# Designing a minibinder against a Spirosoma CYTH domain-containing protein

The target is a CYTH domain-containing protein from Spirosoma.

Target sequence: MILTGNQSFFELQLLAVQPSRLSTERHRPSLLELAVRSGWQRHRSVALGATLRTDELDQLVGWLRQMGQPHTRLPRLLFQDASLAFDCLTADADECLLQIKLDHDFTPAWHVNPLTPFWIPILTSRLAVQQAADDLYAQFMQLAGYE

Starting binder sequence: MSAKEIAYAVLLKRAKRYKKMGLPVDDETALDYLKRVVKFLSGLDDETAKKIAKEIIEEYKKSQ

Predicted complex (target, then binder):
Amino acid sequence: MILTGNQSFFELQLLAVQPSRLSTERHRPSLLELAVRSGWQRHRSVALGATLRTDELDQLVGWLRQMGQPHTRLPRLLFQDASLAFDCLTADADECLLQIKLDHDFTPAWHVNPLTPFWIPILTSRLAVQQAADDLYAQFMQLAGYE
Amino acid sequence: MSAKEIAYAVLLKRAKRYKKMGLPVDDETALDYLKRVVKFLSGLDDETAKKIAKEIIEEYKKSQ
Repeated sequence: MILTGNQSFFELQLLAVQPSRLSTERHRPSLLELAVRSGWQRHRSVALGATLRTDELDQLVGWLRQMGQPHTRLPRLLFQDASLAFDCLTADADECLLQIKLDHDFTPAWHVNPLTPFWIPILTSRLAVQQAADDLYAQFMQLAGYE
Repeated sequence: MSAKEIAYAVLLKRAKRYKKMGLPVDDETALDYLKRVVKFLSGLDDETAKKIAKEIIEEYKKSQ
């Protein structure tokens, strides 16, 4: 998926569902291996890491689908691993200003303080958010073998 | 580093983890994983990314 603003973008790709270390723990959701590309002004970063459980990805798809609706504004979406977070700063009928937390393995290499997260601001359309949600869902279905 | 060199390094890291878990390191899931990594890093189409991913896996097998 990709979200593009005026001087920013955020791209998220699913790479794999990480196998469980304990095969007998059927109730524990697996982690996802992700690739993130981000841009801020002239700065670019690429990072790969394991974060988000499969149930948290479902929450992200749902959050993005709801944020793609006119006049909808949801609270900040947080995950157990604090490497990523999604937030809506302001929104109207056609647009929303999102910010996305990039921390730990996803902290941009150009960020001057590696001990703090970078929040990438993205002013984008409601339609672009809907398209991002649908793309992320399609990626997950393809990765999990669902068609 | 090139997209191929980065993807090979990513395969080595994955293979180390999978060996520790007693899982296959060079199966179709590894191919699909590397195709996704190569495509992400290079922007190439699926067919070309898959071809490069196969080359990386073959190089890994020869090094074992």

Every structure and outcome here is a computed prediction, with no laboratory measurement of affinity behind it.

## The two helices

Problem: What happens with glutamate in place of Arg36, in the binder's second helix?

Solution: Predicted affinity decreases, and the starting design remains the incumbent, the best so far. Arg36 lies against the target's Leu15 and Leu143, whereas the variant has no reliable placement on the target. The shorter side chain, the reversed charge or both could be responsible.

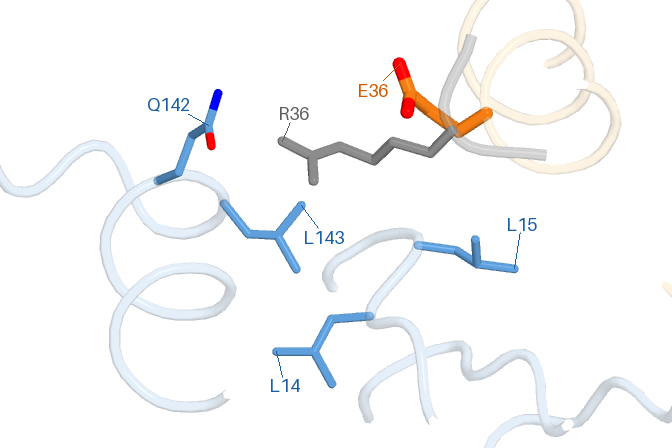
Glutamate (orange) in place of Arg36 (gray), with the target's Leu14, Leu15, Gln142 and Leu143 in blue. The close-ups each come from a single predicted structure, whose polar contacts are dashed; the text counts only contacts that most of the models share.

Problem: How does the binder fare with glycine in place of Tyr18, in its first helix?

Solution: It scores below the incumbent. The tyrosine rests on the target's Pro19, and without it the bound arrangement is uncertain. Aromatic rings pair well with proline; glycine offers no such surface and may also loosen the helix.

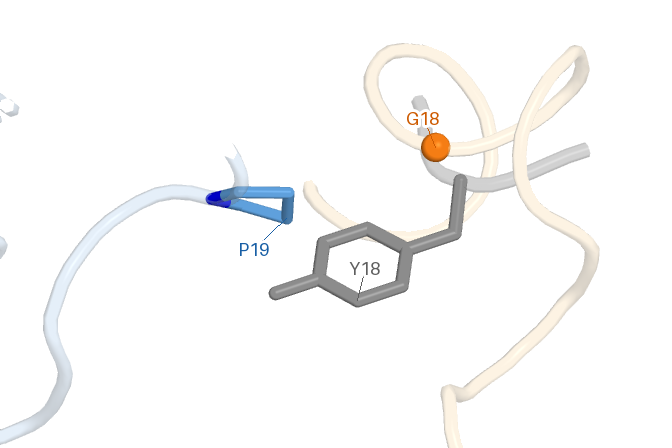
Glycine in place of Tyr18, with the target's Pro19.

Problem: What if both helices change, with leucine in place of Arg17, glutamate in place of Tyr33, and methionine in place of both Val37 and Phe40?

Solution: The modelled interface deteriorates. In the incumbent, Arg17 forms a salt bridge and Tyr33 a hydrogen bond with the target's Glu33, while Val37 and Phe40 cover the target's strands. The variant cannot be placed reliably. Trading two partners of Glu33 for a hydrocarbon and an acid looks unfavorable, but this round isolates no single edit.

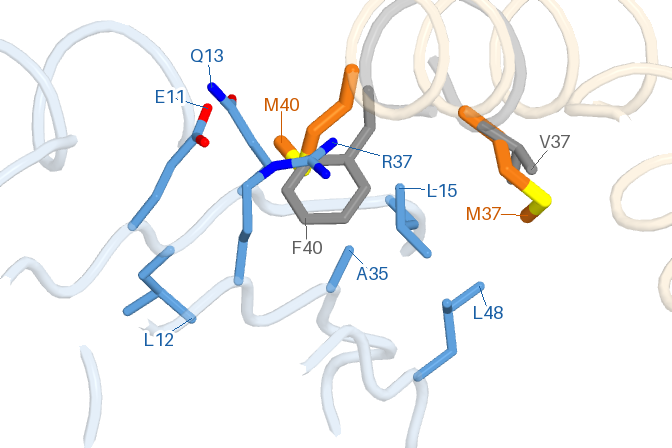
Methionine in place of Phe40 and Val37, overlaid on the incumbent's pose, with target residues including Gln13, Leu15 and Arg37.

## The second helix and the target's strands

Problem: What does glutamine in place of Leu41, late in the binder's second helix, do?

Solution: Predicted binding is essentially unchanged, and the incumbent keeps its leucine. Leu41 only grazes the target's Arg37 and Val46, and glutamine grazes Arg37 alone. Elsewhere, the binder's Arg14 and Tyr18 engage the target's Glu33 as Tyr33 loses its hydrogen bond to it. The binder's Met21 and Leu23 also lose their packing against the target's Arg21 and Pro19, so gains and losses may cancel.

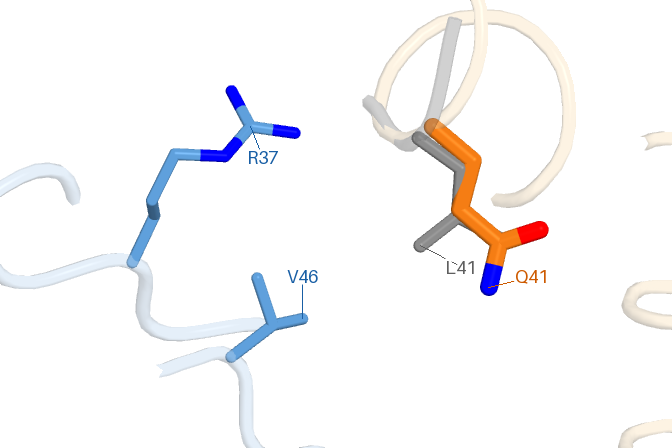
Glutamine in place of Leu41, with the target's Arg37 and Val46.

Problem: And alanine in place of Leu41?

Solution: This variant is a poorer predicted binder, with no dependable bound position. Leucine's faint contacts do not explain that. Since glutamine is tolerated, side-chain size may matter more here than hydrophobicity.

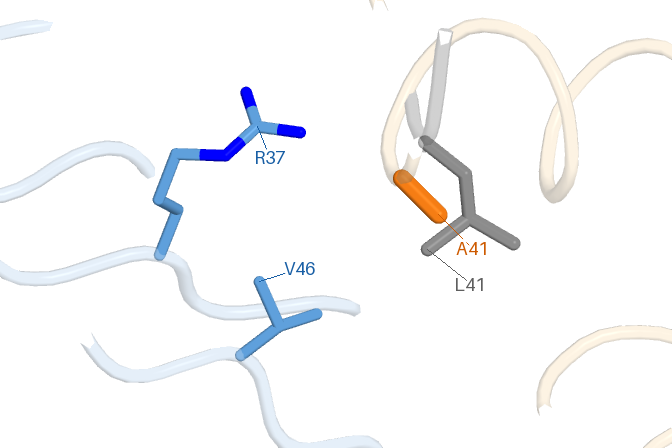
Alanine in place of Leu41, with the target's Arg37 and Val46.

Problem: One position earlier in the binder, what comes of aspartate in place of Phe40?

Solution: Predicted binding is reduced. Phe40 contacts the target's Glu11, Gln13, Ala35, Val36 and Arg37, and makes a backbone hydrogen bond with that arginine. With aspartate, no convincing complex emerges. A small acid probably cannot cover this broad patch, and Glu11 may repel it.

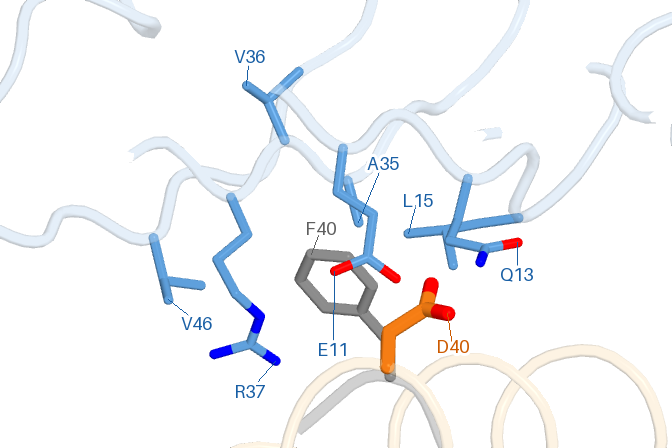
Aspartate in place of Phe40, overlaid on the incumbent's pose, with target residues including Glu11, Gln13, Ala35 and Arg37.

Problem: How does the binder respond to tyrosine in place of Arg36?

Solution: It scores below the incumbent. Where arginine reaches the target's Leu15 and Leu143, tyrosine leaves the binder's placement unresolved. Since glutamate also loses, the position seems to favor a flexible, positively charged chain over bulk alone.

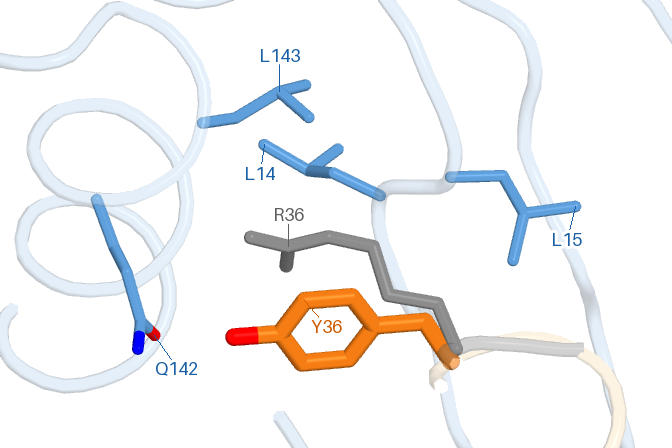
Tyrosine in place of Arg36, overlaid on the incumbent's pose, with the target's Leu14, Leu15, Gln142 and Leu143.

Problem: What follows from histidine in place of Tyr18, valine in place of Arg36, aspartate in place of Val37 and glutamate in place of Leu41?

Solution: Predicted affinity decreases, and the complex is too uncertain to interpret. The edits alter the binder's partners for the target's Pro19, Leu15 and Leu143 all at once. An aspartate against nonpolar Leu15 is plausibly costly, though its share cannot be separated from the rest.

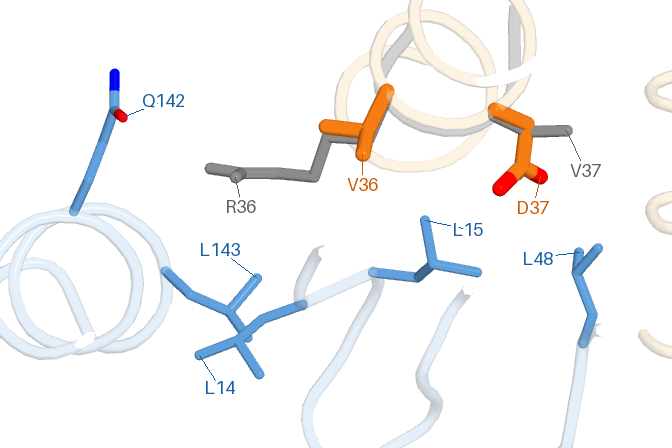
Valine in place of Arg36 and aspartate in place of Val37, overlaid on the incumbent's pose, with target residues including Leu15, Leu48 and Leu143.

Problem: Earlier in the second helix, what is the effect of asparagine in place of Asp32?

Solution: Predicted affinity increases greatly, and this design becomes the incumbent. Asp32 only brushes the target's Leu143, and asparagine makes no lasting target contact. The target's Glu33 gains a salt bridge from the binder's Arg14, plus packing and a hydrogen bond from Tyr18, while losing its hydrogen bond from Tyr33. The binder's Leu23 and Arg36 let go of the target's Pro19 and Leu143, respectively.

The same Glu33 contacts appear with glutamine at position 41 and bring no net benefit, so they do not fully explain this result. Removing a negative charge near the target's Glu147 may ease repulsion.

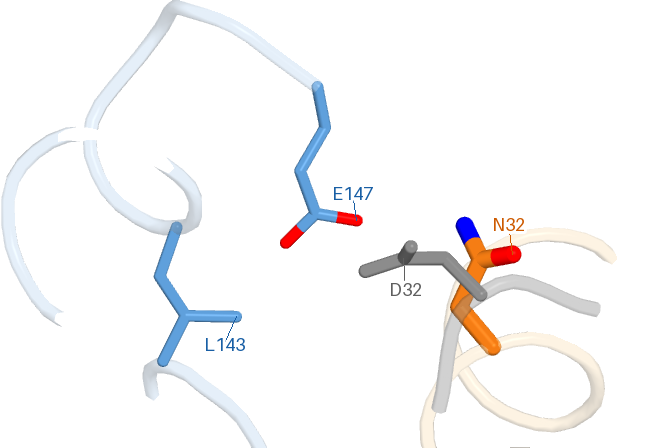
Asparagine in place of Asp32, with the target's Leu143 and Glu147.

## The binder's loop and its flanking helices

Problem: With Asn32 carried forward, what happens with glutamate in place of Arg17, tryptophan in place of Tyr18, asparagine in place of the loop's Pro24 and alanine in place of Leu41?

Solution: The modelled interface deteriorates sharply. In the incumbent, Arg17 and Tyr18 bond to the target's Glu33, Tyr18 and Pro24 meet its Pro19, and Leu41 makes only glancing contact. The variant has no trustworthy pose. Glutamate at position 17 could turn a salt bridge into repulsion, but any of these edits may contribute.

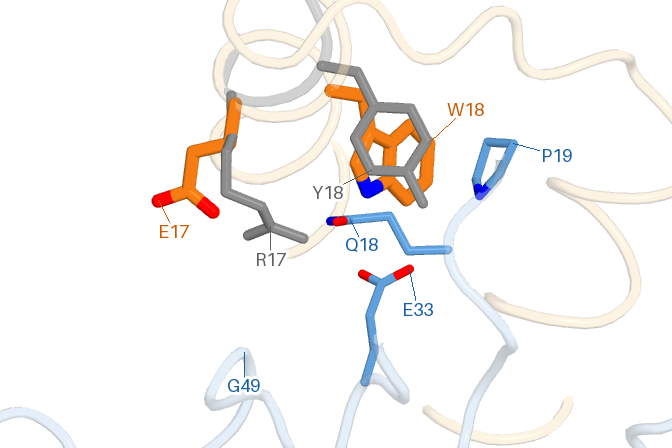
Tryptophan in place of Tyr18 and glutamate in place of Arg17, overlaid on the incumbent's pose, with the target's Gln18, Pro19, Glu33 and Gly49.

Problem: What does valine in place of Arg36 do by itself?

Solution: The variant scores far below the incumbent and lacks a well-defined placement. Arg36 now both lies against the target's Leu15 and hydrogen-bonds to its backbone. Valine's short side chain cannot donate that bond, which again suggests a need for arginine's reach and polar tip.

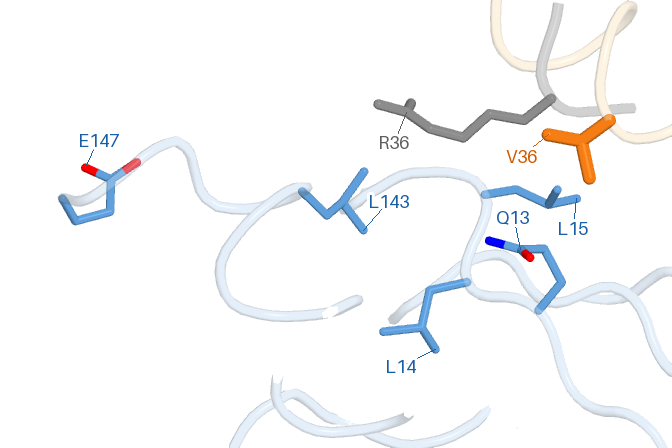
Valine in place of Arg36, with target residues including Leu15, Leu143 and Glu147.

Problem: Suppose the second helix takes isoleucine in place of Tyr33, glutamate in place of Arg36, leucine in place of Phe40 and isoleucine in place of Leu41. What then?

Solution: Predicted binding is greatly reduced, with no clear bound arrangement. In the incumbent, Tyr33 covers the target's Leu15, Ala16 and Glu33, Arg36 bonds to the backbone of that leucine, and Phe40 spreads across the strands. Smaller aliphatic groups probably replace the rings poorly, but glutamate at position 36 already loses on its own, so the cause stays open.

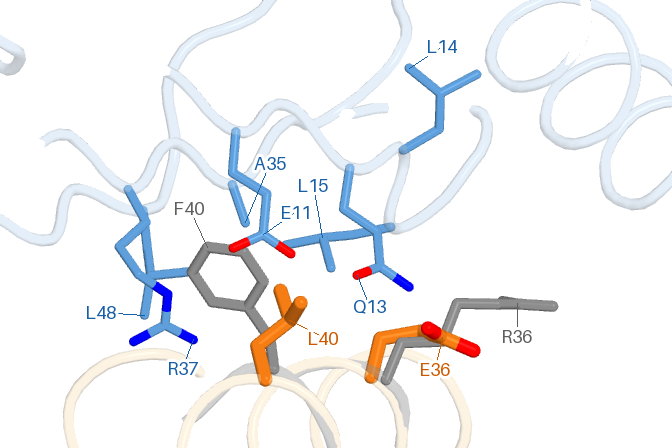
Leucine in place of Phe40 and glutamate in place of Arg36, overlaid on the incumbent's pose, with target residues including Gln13, Leu15 and Arg37.

Problem: In the binder's loop, how does alanine in place of Leu23 compare?

Solution: It makes a much poorer predicted binder. Leucine reaches the target's Gln18 and Arg21. Alanine instead settles against the target's Pro19, which the binder's Pro24 no longer contacts. The longer side chain may keep the two loops aligned.

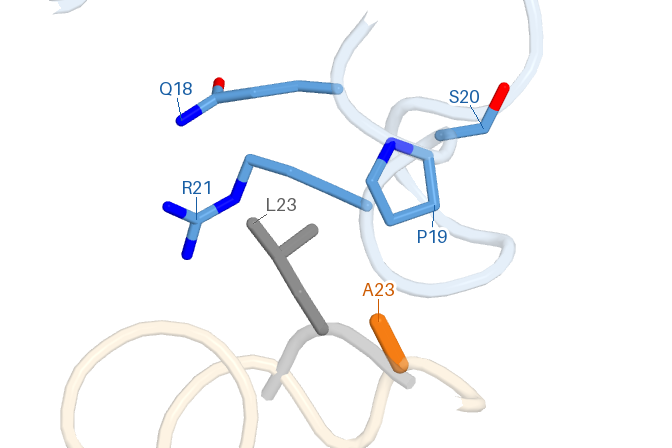
Alanine in place of Leu23, with the target's Gln18, Pro19, Ser20 and Arg21.

Problem: What about isoleucine in place of Val37, in the second helix?

Solution: Predicted affinity decreases steeply. Valine sits against the target's Leu15, and with just one more carbon there the binder cannot be positioned reliably. The space may be too tight for anything larger.

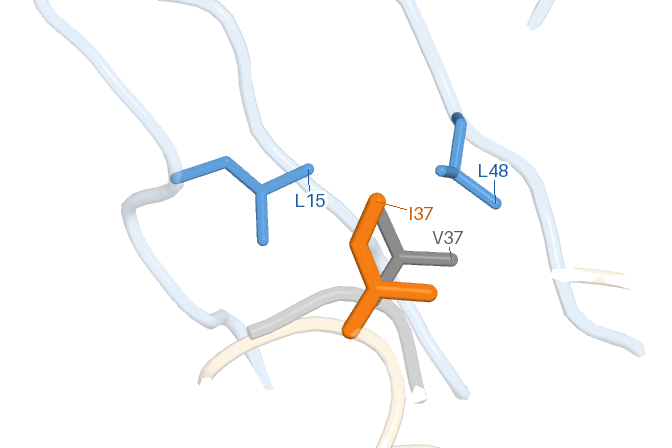
Isoleucine in place of Val37, with the target's Leu15 and Leu48.

Problem: Back in the first helix, what results from glutamate in place of Tyr18?

Solution: The design scores far below the incumbent, and its pose is uncertain. Tyr18 contacts the target's Gln18, Pro19 and Glu33, and hydrogen-bonds to the last. Glutamate removes the ring and would probably set one acid against another.

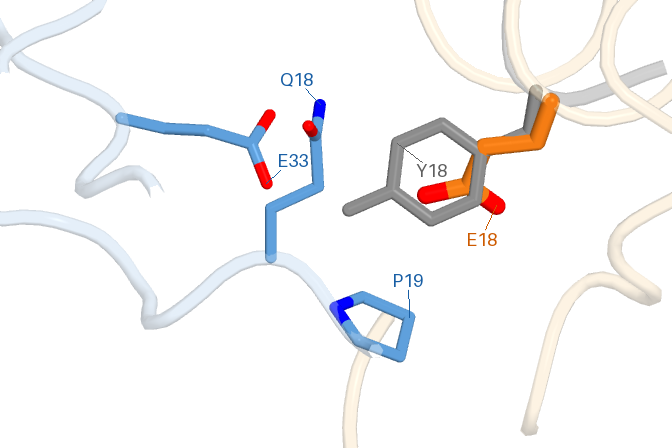
Glutamate in place of Tyr18, overlaid on the incumbent's pose, with the target's Gln18, Pro19 and Glu33.

## The center and rim of the interface

Problem: Across both helices, what is the combined effect of leucine in place of Ile6, glutamine in place of Met21, lysine in place of Thr29 and alanine in place of Val37?

Solution: The modelled interface improves, and all four edits pass into the new incumbent. Position 6 has no lasting target contact before or after, and Gln21 keeps methionine's backbone hydrogen bond to the target's Arg21. Lys29 just reaches the target's Glu147, where threonine has no regular partner. Ala37 still meets the target's Leu15, and the binder's Arg17 gains a hydrogen bond to the target's Gln18. Charge attraction at position 29 or less crowding at position 37 could help, but this round cannot assign the credit.

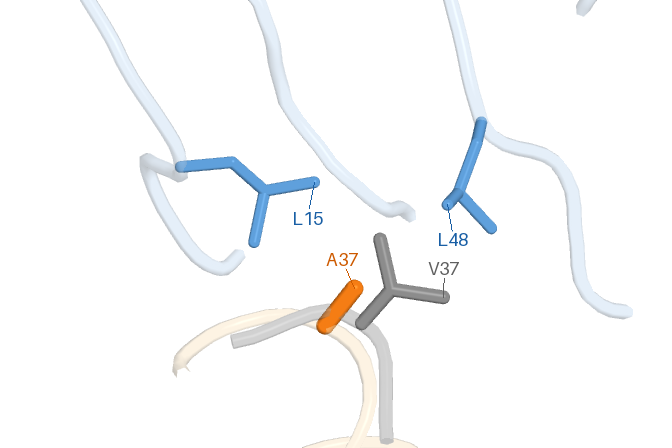
Alanine in place of Val37, with the target's Leu15 and Leu48.

Problem: How does this incumbent take alanine in place of Tyr18?

Solution: Predicted binding is strongly reduced. Alanine cannot reproduce tyrosine's cover over the target's Pro19 or its hydrogen bond to Glu33, and no reliable complex results. Because alanine suits helices, the missing ring and hydroxyl are the likelier common cause of the losses with glycine, glutamate and alanine.

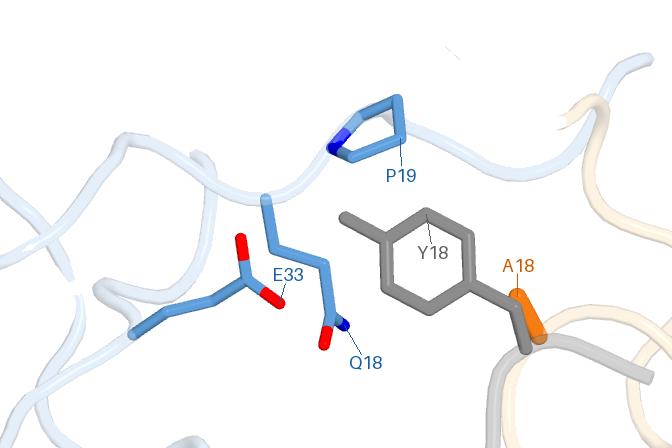
Alanine in place of Tyr18, overlaid on the incumbent's pose, with the target's Gln18, Pro19 and Glu33.

Problem: Earlier in the same helix, what happens with glycine in place of Val10?

Solution: The design is a far better predicted binder and becomes the incumbent. Valine presses against the target's Leu48, which glycine only skims. Meanwhile the binder's Lys13 gains a hydrogen bond to the backbone of Leu48, along with packing and a salt bridge to the target's Asp105. Removing the side chain may let the helix approach closely enough for these bonds to form.

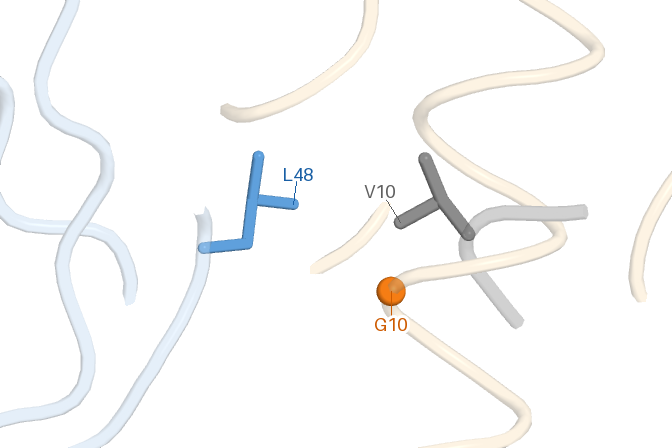
Glycine in place of Val10, with the target's Leu48.

## The whole interface

The best design overall carries Leu6, Gly10, Gln21, Lys29, Asn32 and Ala37. It scores far above the start, and its interface is predicted with confidence.

Final binder sequence: MSAKELAYAGLLKRAKRYKKQGLPVDDEKALNYLKRAVKFLSGLDDETAKKIAKEIIEEYKKSQ

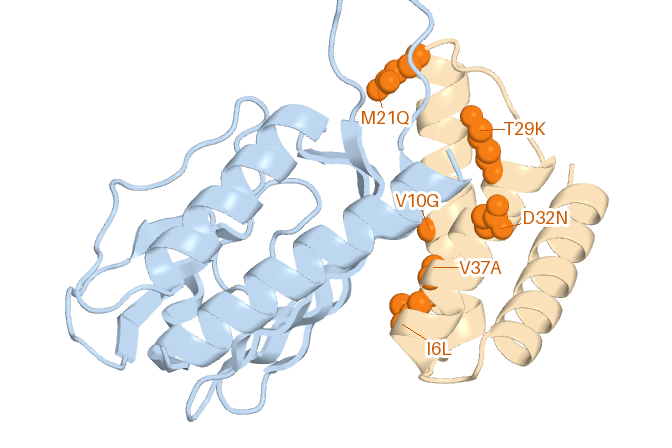
The final complex, with the target in pale blue, the binder in pale orange and the side chains that differ from the start as orange spheres.

What, then, does this target want? On the binder's first helix, the predictions favor long basic side chains facing the target's acids: Lys13 for Asp105, and Arg14 and Arg17 for Glu33. They favor tyrosine at position 18, which covers the target's Pro19 and bonds to Glu33, and glycine over valine at position 10. Around the binder's loop, Gln21 hydrogen-bonds to the target's Gln18, while Leu23 and Pro24 supply nonpolar packing against Gln18 and Pro19.

On the second helix, they favor surrounding the target's Leu15 with aromatic Tyr33, backbone-bonding Arg36 and a small residue at position 37. The binder's Phe40 lays a broad ring across the strands, beside Leu41 on the target's Val46. Near the target's Glu147, neutral Asn32 is preferred to aspartate, and Lys29 forms a salt bridge in the final model, although it is never tested alone.

The predictions argue against removing the ring at binder position 18 or 40, replacing Arg36, enlarging position 37, or trimming Leu23 or Leu41 to alanine. They also discourage adding acids to the binding face, since every variant that does so scores below its incumbent.